Researcher: The target is a BAR domain-containing protein from Bilateria: MNINLPSFNVKNLIKEAGHSLSRAVQLTEEKLGTTERTEYDQEFQTLAEHADATKLWTEKIVKNTESVLVPNPQNRVEDFIFEKIDKSKPQRLSNLEHLALDMIEAGGDFGQDLPYGQVLIKVGQAEQKLGHCERDFIGSTSICFTQPLRTFLEGDMKIITKERGLLESKR

The starting design is an 84-residue minibinder: SDDDDEAAKQLRKTIKTLKKIEKRLEKAIKKKEHRHHHHHDDDDLVIIFKLKAAKAAVKFLIELAKEILYLFKLLKKIKKYKKQ

How does it sit?

Modeller: All structures and binding effects here are computed, and would take experiments to confirm. The binder's second helix provides most of the interface. Its Phe60 and Leu64 lie on a hydrophobic patch around target Leu149, Leu71 meets target Phe152, and Leu74, Ile78 and Tyr81 gather around target Phe44. The first helix adds contacts nearer the target's N-terminus.

Researcher: In the first round, does Phe72→Val + Lys77→Arg in the binder enhance binding?

Modeller: No, it reduces predicted binding. Phe72 rests on target Thr28, and Lys77 forms salt bridges with target Asp41 and Glu43. The variant has no reliable placement, and neither substitution can be singled out. The starting design remains the current lead.

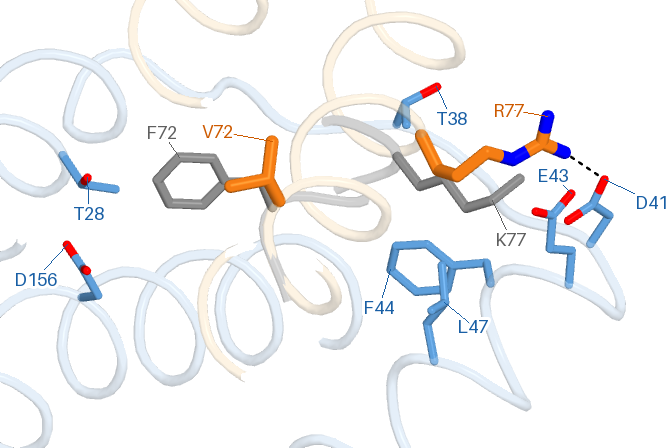
Phe72→Val + Lys77→Arg, with old side chains gray, new ones orange, and target residues including Thr28, Asp41 and Glu43 blue. Here and below, any dashes link polar atoms that lie close in one sampled model; the description keeps to bonds found in a majority of the models.

Researcher: How would you characterise the impact of Lys82→Leu on the bound state?

Modeller: The bound state is predicted to be stabilised. Lys82 gives up a salt bridge with target Glu163, while leucine settles against target Leu166, Leu167 and Lys170. The binder shifts, bringing its Leu71 onto target Ile160 and its Leu75 onto target Glu163. Nonpolar packing seems worth more here than the charge pair. Leu82 is carried forward.

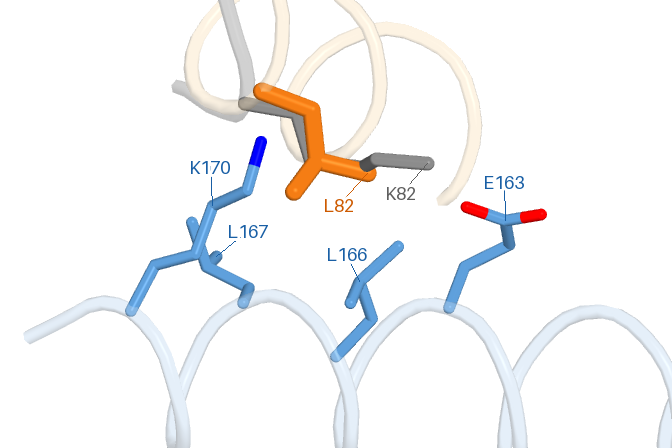
Lys82→Leu beside target Glu163, Leu166, Leu167 and Lys170.

Researcher: Does Val58→Ala + Leu74→Tyr hurt binding?

Modeller: No, it is predicted to help. Tyr74 keeps leucine's contacts with target Phe44, Leu47, Ala48 and Ile160, reaches target Ala51 and Arg164, and hydrogen-bonds to that arginine. Binder position 58 has no lasting contact either way, so tyrosine is the likelier cause, though this round cannot separate them. Both join the current lead.

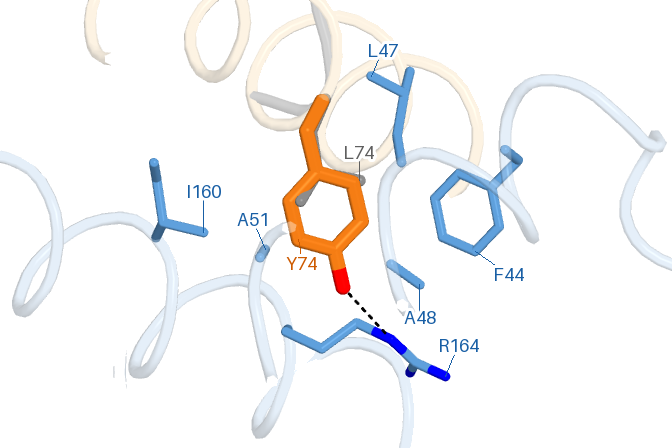
Leu74→Tyr among target Phe44, Leu47, Ala51 and Arg164.

Researcher: Which direction does binding move with Tyr74→Met?

Modeller: Sharply downward in the prediction, with no dependable bound arrangement. Flexible methionine presumably cannot replace the ring's broad packing or the hydrogen bond to target Arg164. Tyr74 stays.

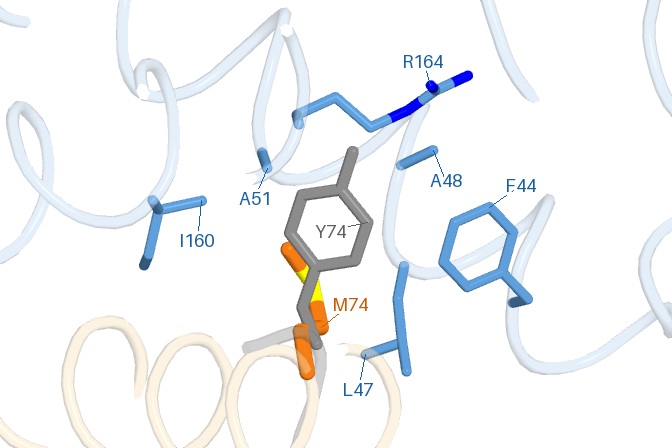
Tyr74→Met laid onto the earlier pose, near target Phe44, Ile160 and Arg164.

Researcher: Does Tyr74→Val outperform the current lead?

Modeller: No, it is predicted to underperform by a wide margin, and its placement is uncertain too. Short, branched valine probably cannot span the pocket from target Phe44 to Arg164, and it suits helices poorly.

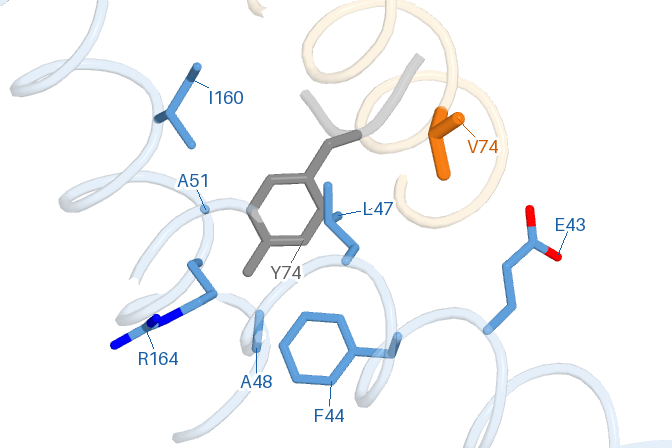
Tyr74→Val with target Phe44, Leu47 and Arg164.

Researcher: Does Phe60→Leu + Leu82→Met enhance binding?

Modeller: No, modelled binding falls steeply. Leu60 keeps target Phe145 but loses Leu149. Met82 still lies against target Leu166 and Leu167, trading packing with Lys170 for a backbone hydrogen bond. The binder shifts: despite some new contacts, its Leu61 and Leu64 leave target Pro148, and its Asp4 approaches the like-charged target Asp156. Either substitution could be responsible, and neither is kept.

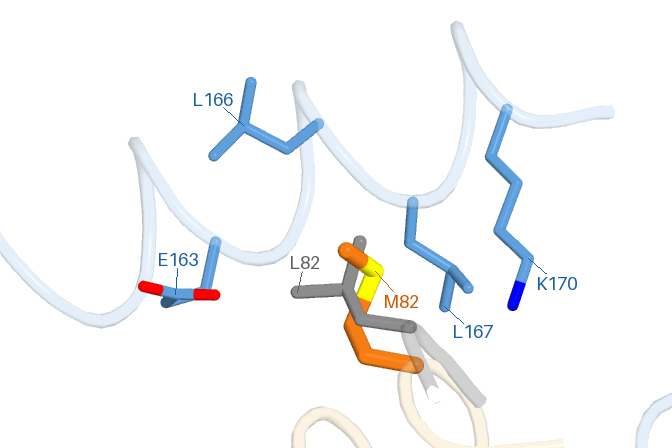
Leu82→Met beside target Leu166, Leu167 and Lys170.

Researcher: What does Ala53→Arg + Phe72→Tyr do to the bound state?

Modeller: It stabilises the computed bound state. In the current lead, neither Ala53 nor Phe72 consistently touches the target. Arg53 now hydrogen-bonds to target Ser140, and Tyr72 both touches and hydrogen-bonds to target Asp156. As the pose adjusts, binder Lys79 meets target Glu163 and binder Leu71 leaves target Ile160. Both new polar contacts may contribute, and both substitutions are carried forward.

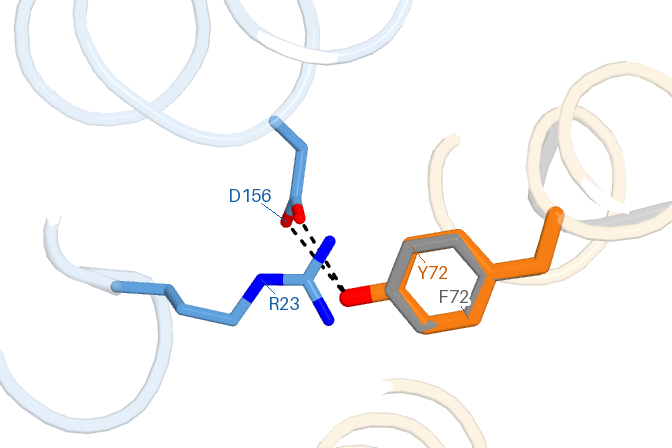
Phe72→Tyr near target Arg23 and Asp156, with the old binder laid onto the new pose.

Researcher: Does Lys55→Leu + Tyr74→Phe hurt binding?

Modeller: Yes, it hurts predicted binding, so the pair is dropped. Phenylalanine preserves tyrosine's packing but lacks the hydroxyl, and the hydrogen bond to target Arg164 disappears. That is a plausible cause, although binder position 55, off the interface before and after, could matter indirectly.

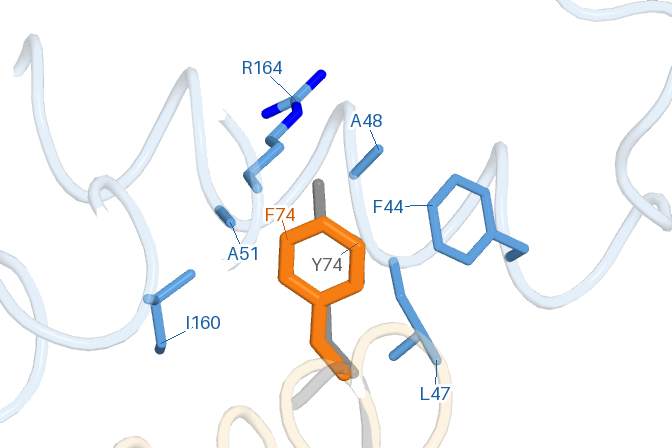
Tyr74→Phe near target Phe44 and Arg164, with the old binder laid onto the new pose.

Researcher: Which way does binding move with Leu61→Phe?

Modeller: Downward, by the prediction. The ring retains leucine's contact with target Pro148 and adds target Cys144, so the contacts do not explain the decline. Leu61 stays.

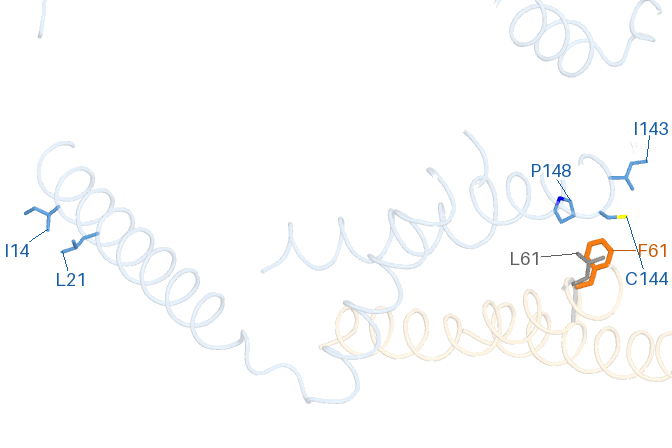
Leu61→Phe beside target Cys144 and Pro148.

Researcher: Does Ala7→Trp + Tyr74→Leu outperform the current lead?

Modeller: No, it is expected to underperform. Ala7 touches target Arg23, whereas tryptophan finds no stable partner. Leu74 loses target Ala51 and Arg164, hydrogen bond included. The binder also moves, taking its Ile68 off target Asp156 and its Lys79 off target Glu163. Both sites give something up, so either could explain the result.

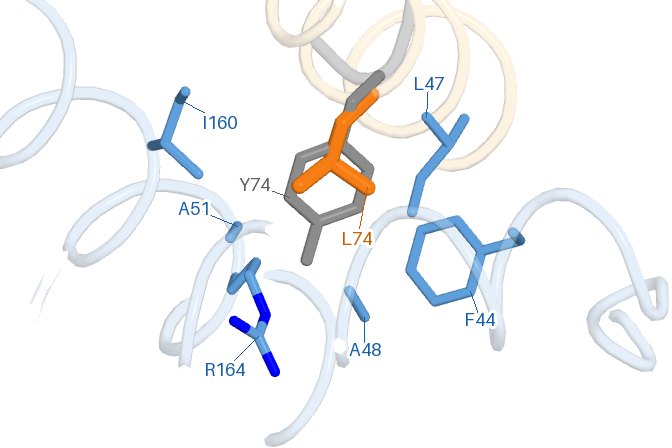
Tyr74→Leu among target Phe44, Ala51 and Arg164.

Researcher: Does Asp4→Glu + Leu71→Asp enhance binding?

Modeller: No, it greatly reduces predicted binding, and no trustworthy pose emerges. In the current lead, Asp4 forms a salt bridge with target Arg23, and Leu71 sits against target Ala51 and Phe152. Burying a carboxylate on that nonpolar surface is probably costlier than lengthening an acidic side chain, but the two effects are not separated.

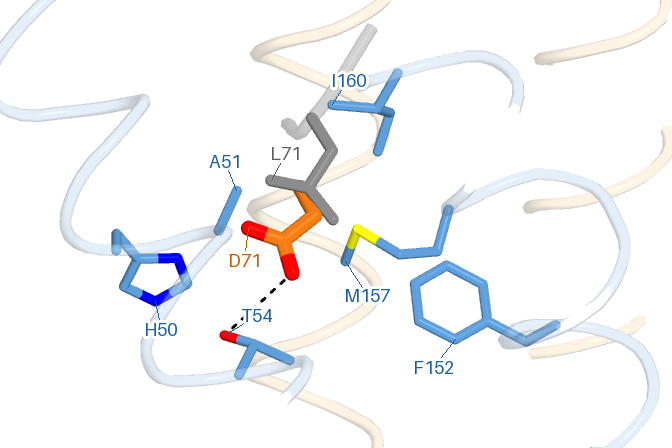
Leu71→Asp near target Ala51, Phe152 and Ile160.

Researcher: How does Ala57→Met + Tyr74→Phe affect the bound state?

Modeller: The modelled bound state is destabilised. Met57 keeps target Cys144 but loses alanine's contact with target Ile14, and Phe74 again lacks the hydrogen bond. Target Glu163 now touches binder Leu82 instead of Lys79. The missing hydroxyl, the extra bulk at 57, or both may be responsible.

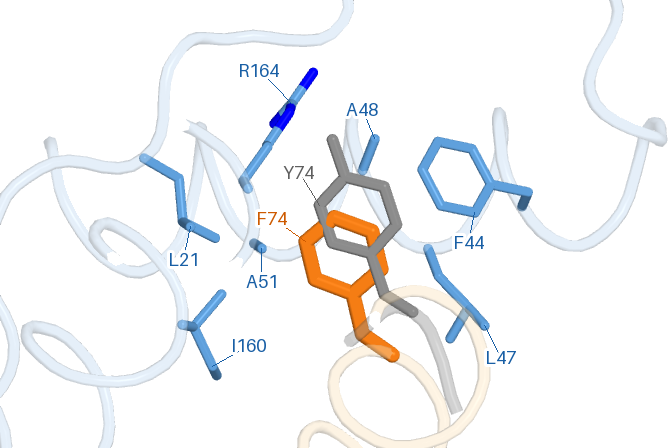
Tyr74→Phe with target Leu47, Ile160 and Arg164.

Researcher: Does Thr14→Asp + Tyr74→Phe hurt binding?

Modeller: Yes, computed binding suffers. Asp14 loses threonine's hydrogen bond to target Ser20, and Phe74 loses the one to target Arg164. Every pairing with Phe74 falls behind, which suggests the hydroxyl matters, although Phe74 never appears alone.

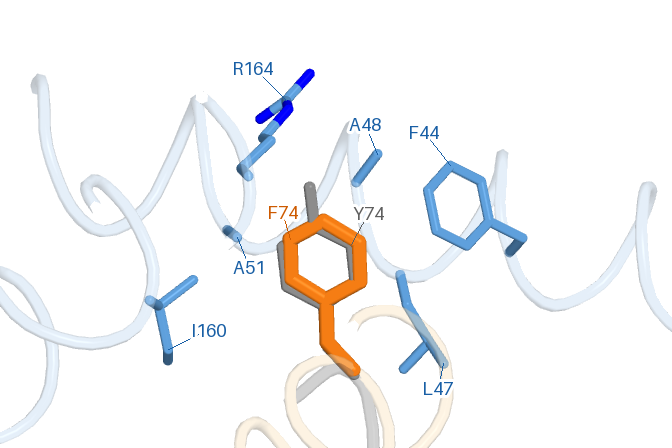
Tyr74→Phe among target Phe44, Ala48 and Arg164.

Researcher: Where does binding go with Tyr74→Leu by itself?

Modeller: Downward in the model. Leucine holds target Phe44, Leu47, Ala48 and Ile160 but reaches neither Ala51 nor Arg164, and a shift separates binder Lys79 from target Glu163. This round isolates position 74, supporting tyrosine's part in the earlier gain from Val58→Ala + Leu74→Tyr.

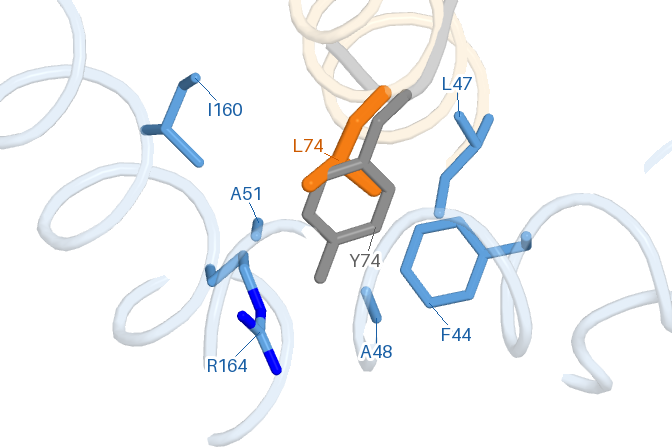
Tyr74→Leu beside target Ala51, Ile160 and Arg164.

Researcher: Does Phe60→Asp outperform the current lead?

Modeller: No, it is predicted to fall far short, and the binder cannot be placed reliably. Phe60 covers target Phe145 and Leu149. A small, charged aspartate would likely forfeit that packing and shed water without gaining a polar partner.

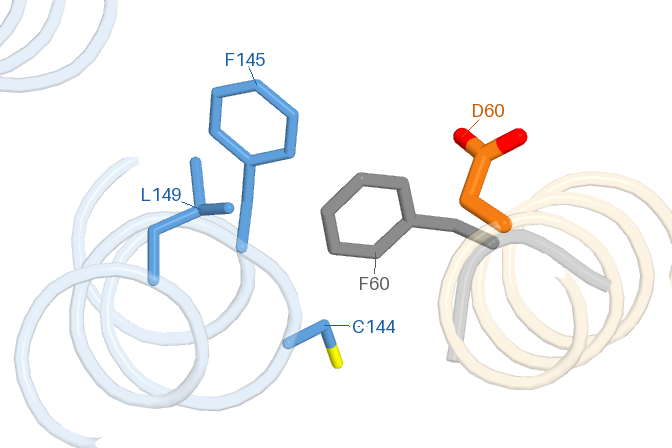
Phe60→Asp laid onto the earlier pose, near target Cys144, Phe145 and Leu149.

Researcher: Does Arg53→His enhance binding?

Modeller: No, predicted binding is about the same. Histidine replaces the hydrogen bond to target Ser140 with packing against target Phe137 and Ser140, apparently an even trade. The current lead keeps Arg53.

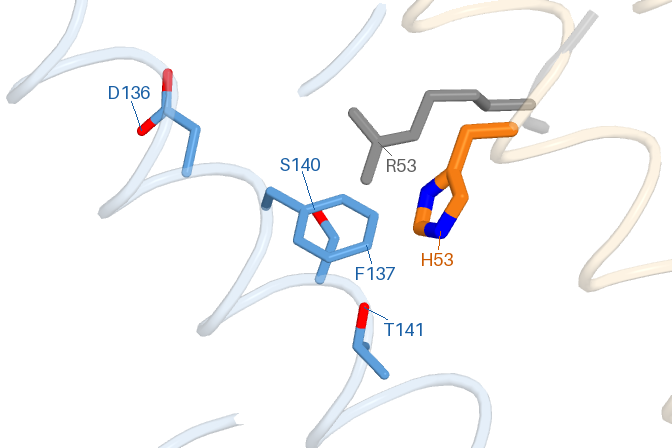
Arg53→His beside target Phe137 and Ser140.

Researcher: How would you characterise the impact of Leu64→Thr + Lys73→Val?

Modeller: The bound state is predicted to be strongly destabilised. Leu64 nestles among target Leu21, Pro148, Leu149 and Phe152, whereas the smaller, polar threonine only grazes Leu149. Lys73 lies against target Leu47, while valine merely brushes it and target Glu43. Binder Ile68 also loses target Asp156. Emptying the hydrophobic pocket looks the larger cost, though valine may contribute.

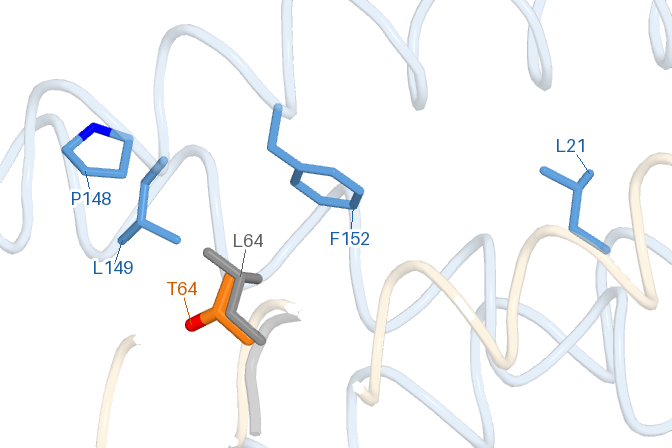
Leu64→Thr among target Leu21, Pro148, Leu149 and Phe152.

Researcher: Does Thr14→Gln hurt binding?

Modeller: No, modelled binding is essentially unchanged. The hydrogen bond to target Ser20 goes, as does binder Lys79's contact with target Glu163, so neither seems essential. That also points toward Phe74 as the cost in Thr14→Asp + Tyr74→Phe, although aspartate brings a charge that glutamine lacks. Thr14 stays.

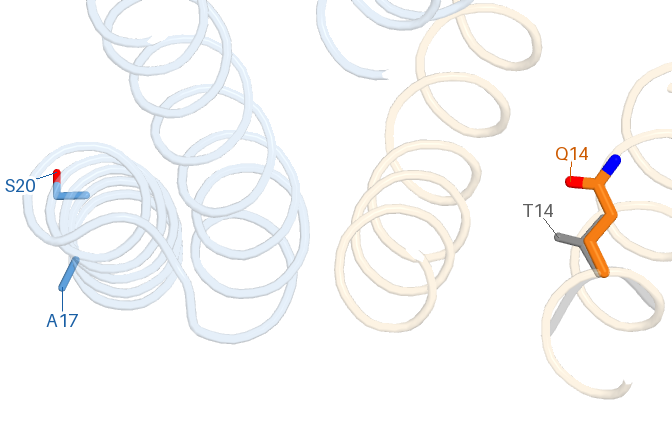
Thr14→Gln near target Ala17 and Ser20.

Researcher: Which design comes out best overall?

Modeller: The one carrying Ala53→Arg + Val58→Ala + Phe72→Tyr + Leu74→Tyr + Lys82→Leu. It is predicted to bind far better than the start, with a confidently modelled interface.

Its sequence is: SDDDDEAAKQLRKTIKTLKKIEKRLEKAIKKKEHRHHHHHDDDDLVIIFKLKRAKAAAKFLIELAKEILYLYKYLKKIKKYLKQ

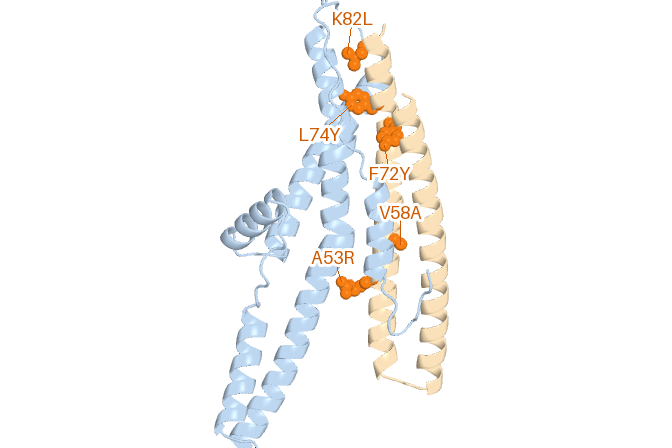
The whole final complex, with the target pale blue, the binder pale orange, and side chains that differ from the start as orange spheres.

Researcher: What does this target want from a binder?

Modeller: The predictions favor a helix with a continuous hydrophobic face and well-placed polar groups. Binder Phe60, Leu64 and Leu71 cover the surface around target Phe145, Leu149 and Phe152. At binder position 74, tyrosine does best of those tried, apparently by combining ring packing with a hydrogen bond to target Arg164. At 82, leucine against target Leu166 and Leu167 beats a salt-bridging lysine.

Around that core, binder Arg53 and Tyr72 are favored as a pair, reaching target Ser140 and Asp156, and histidine serves about equally at 53. Binder Glu67, Lys77, Ile78 and Tyr81 contact the target in both the starting and final designs, though none is tested alone. Binder position 14 tolerates glutamine.

The predictions disfavor aspartate at binder position 60, phenylalanine at 61, and methionine, valine or leucine at 74. Paired substitutions also argue, less directly, against a charge at 71, a small polar side chain at 64, and removing the hydroxyl from Tyr74.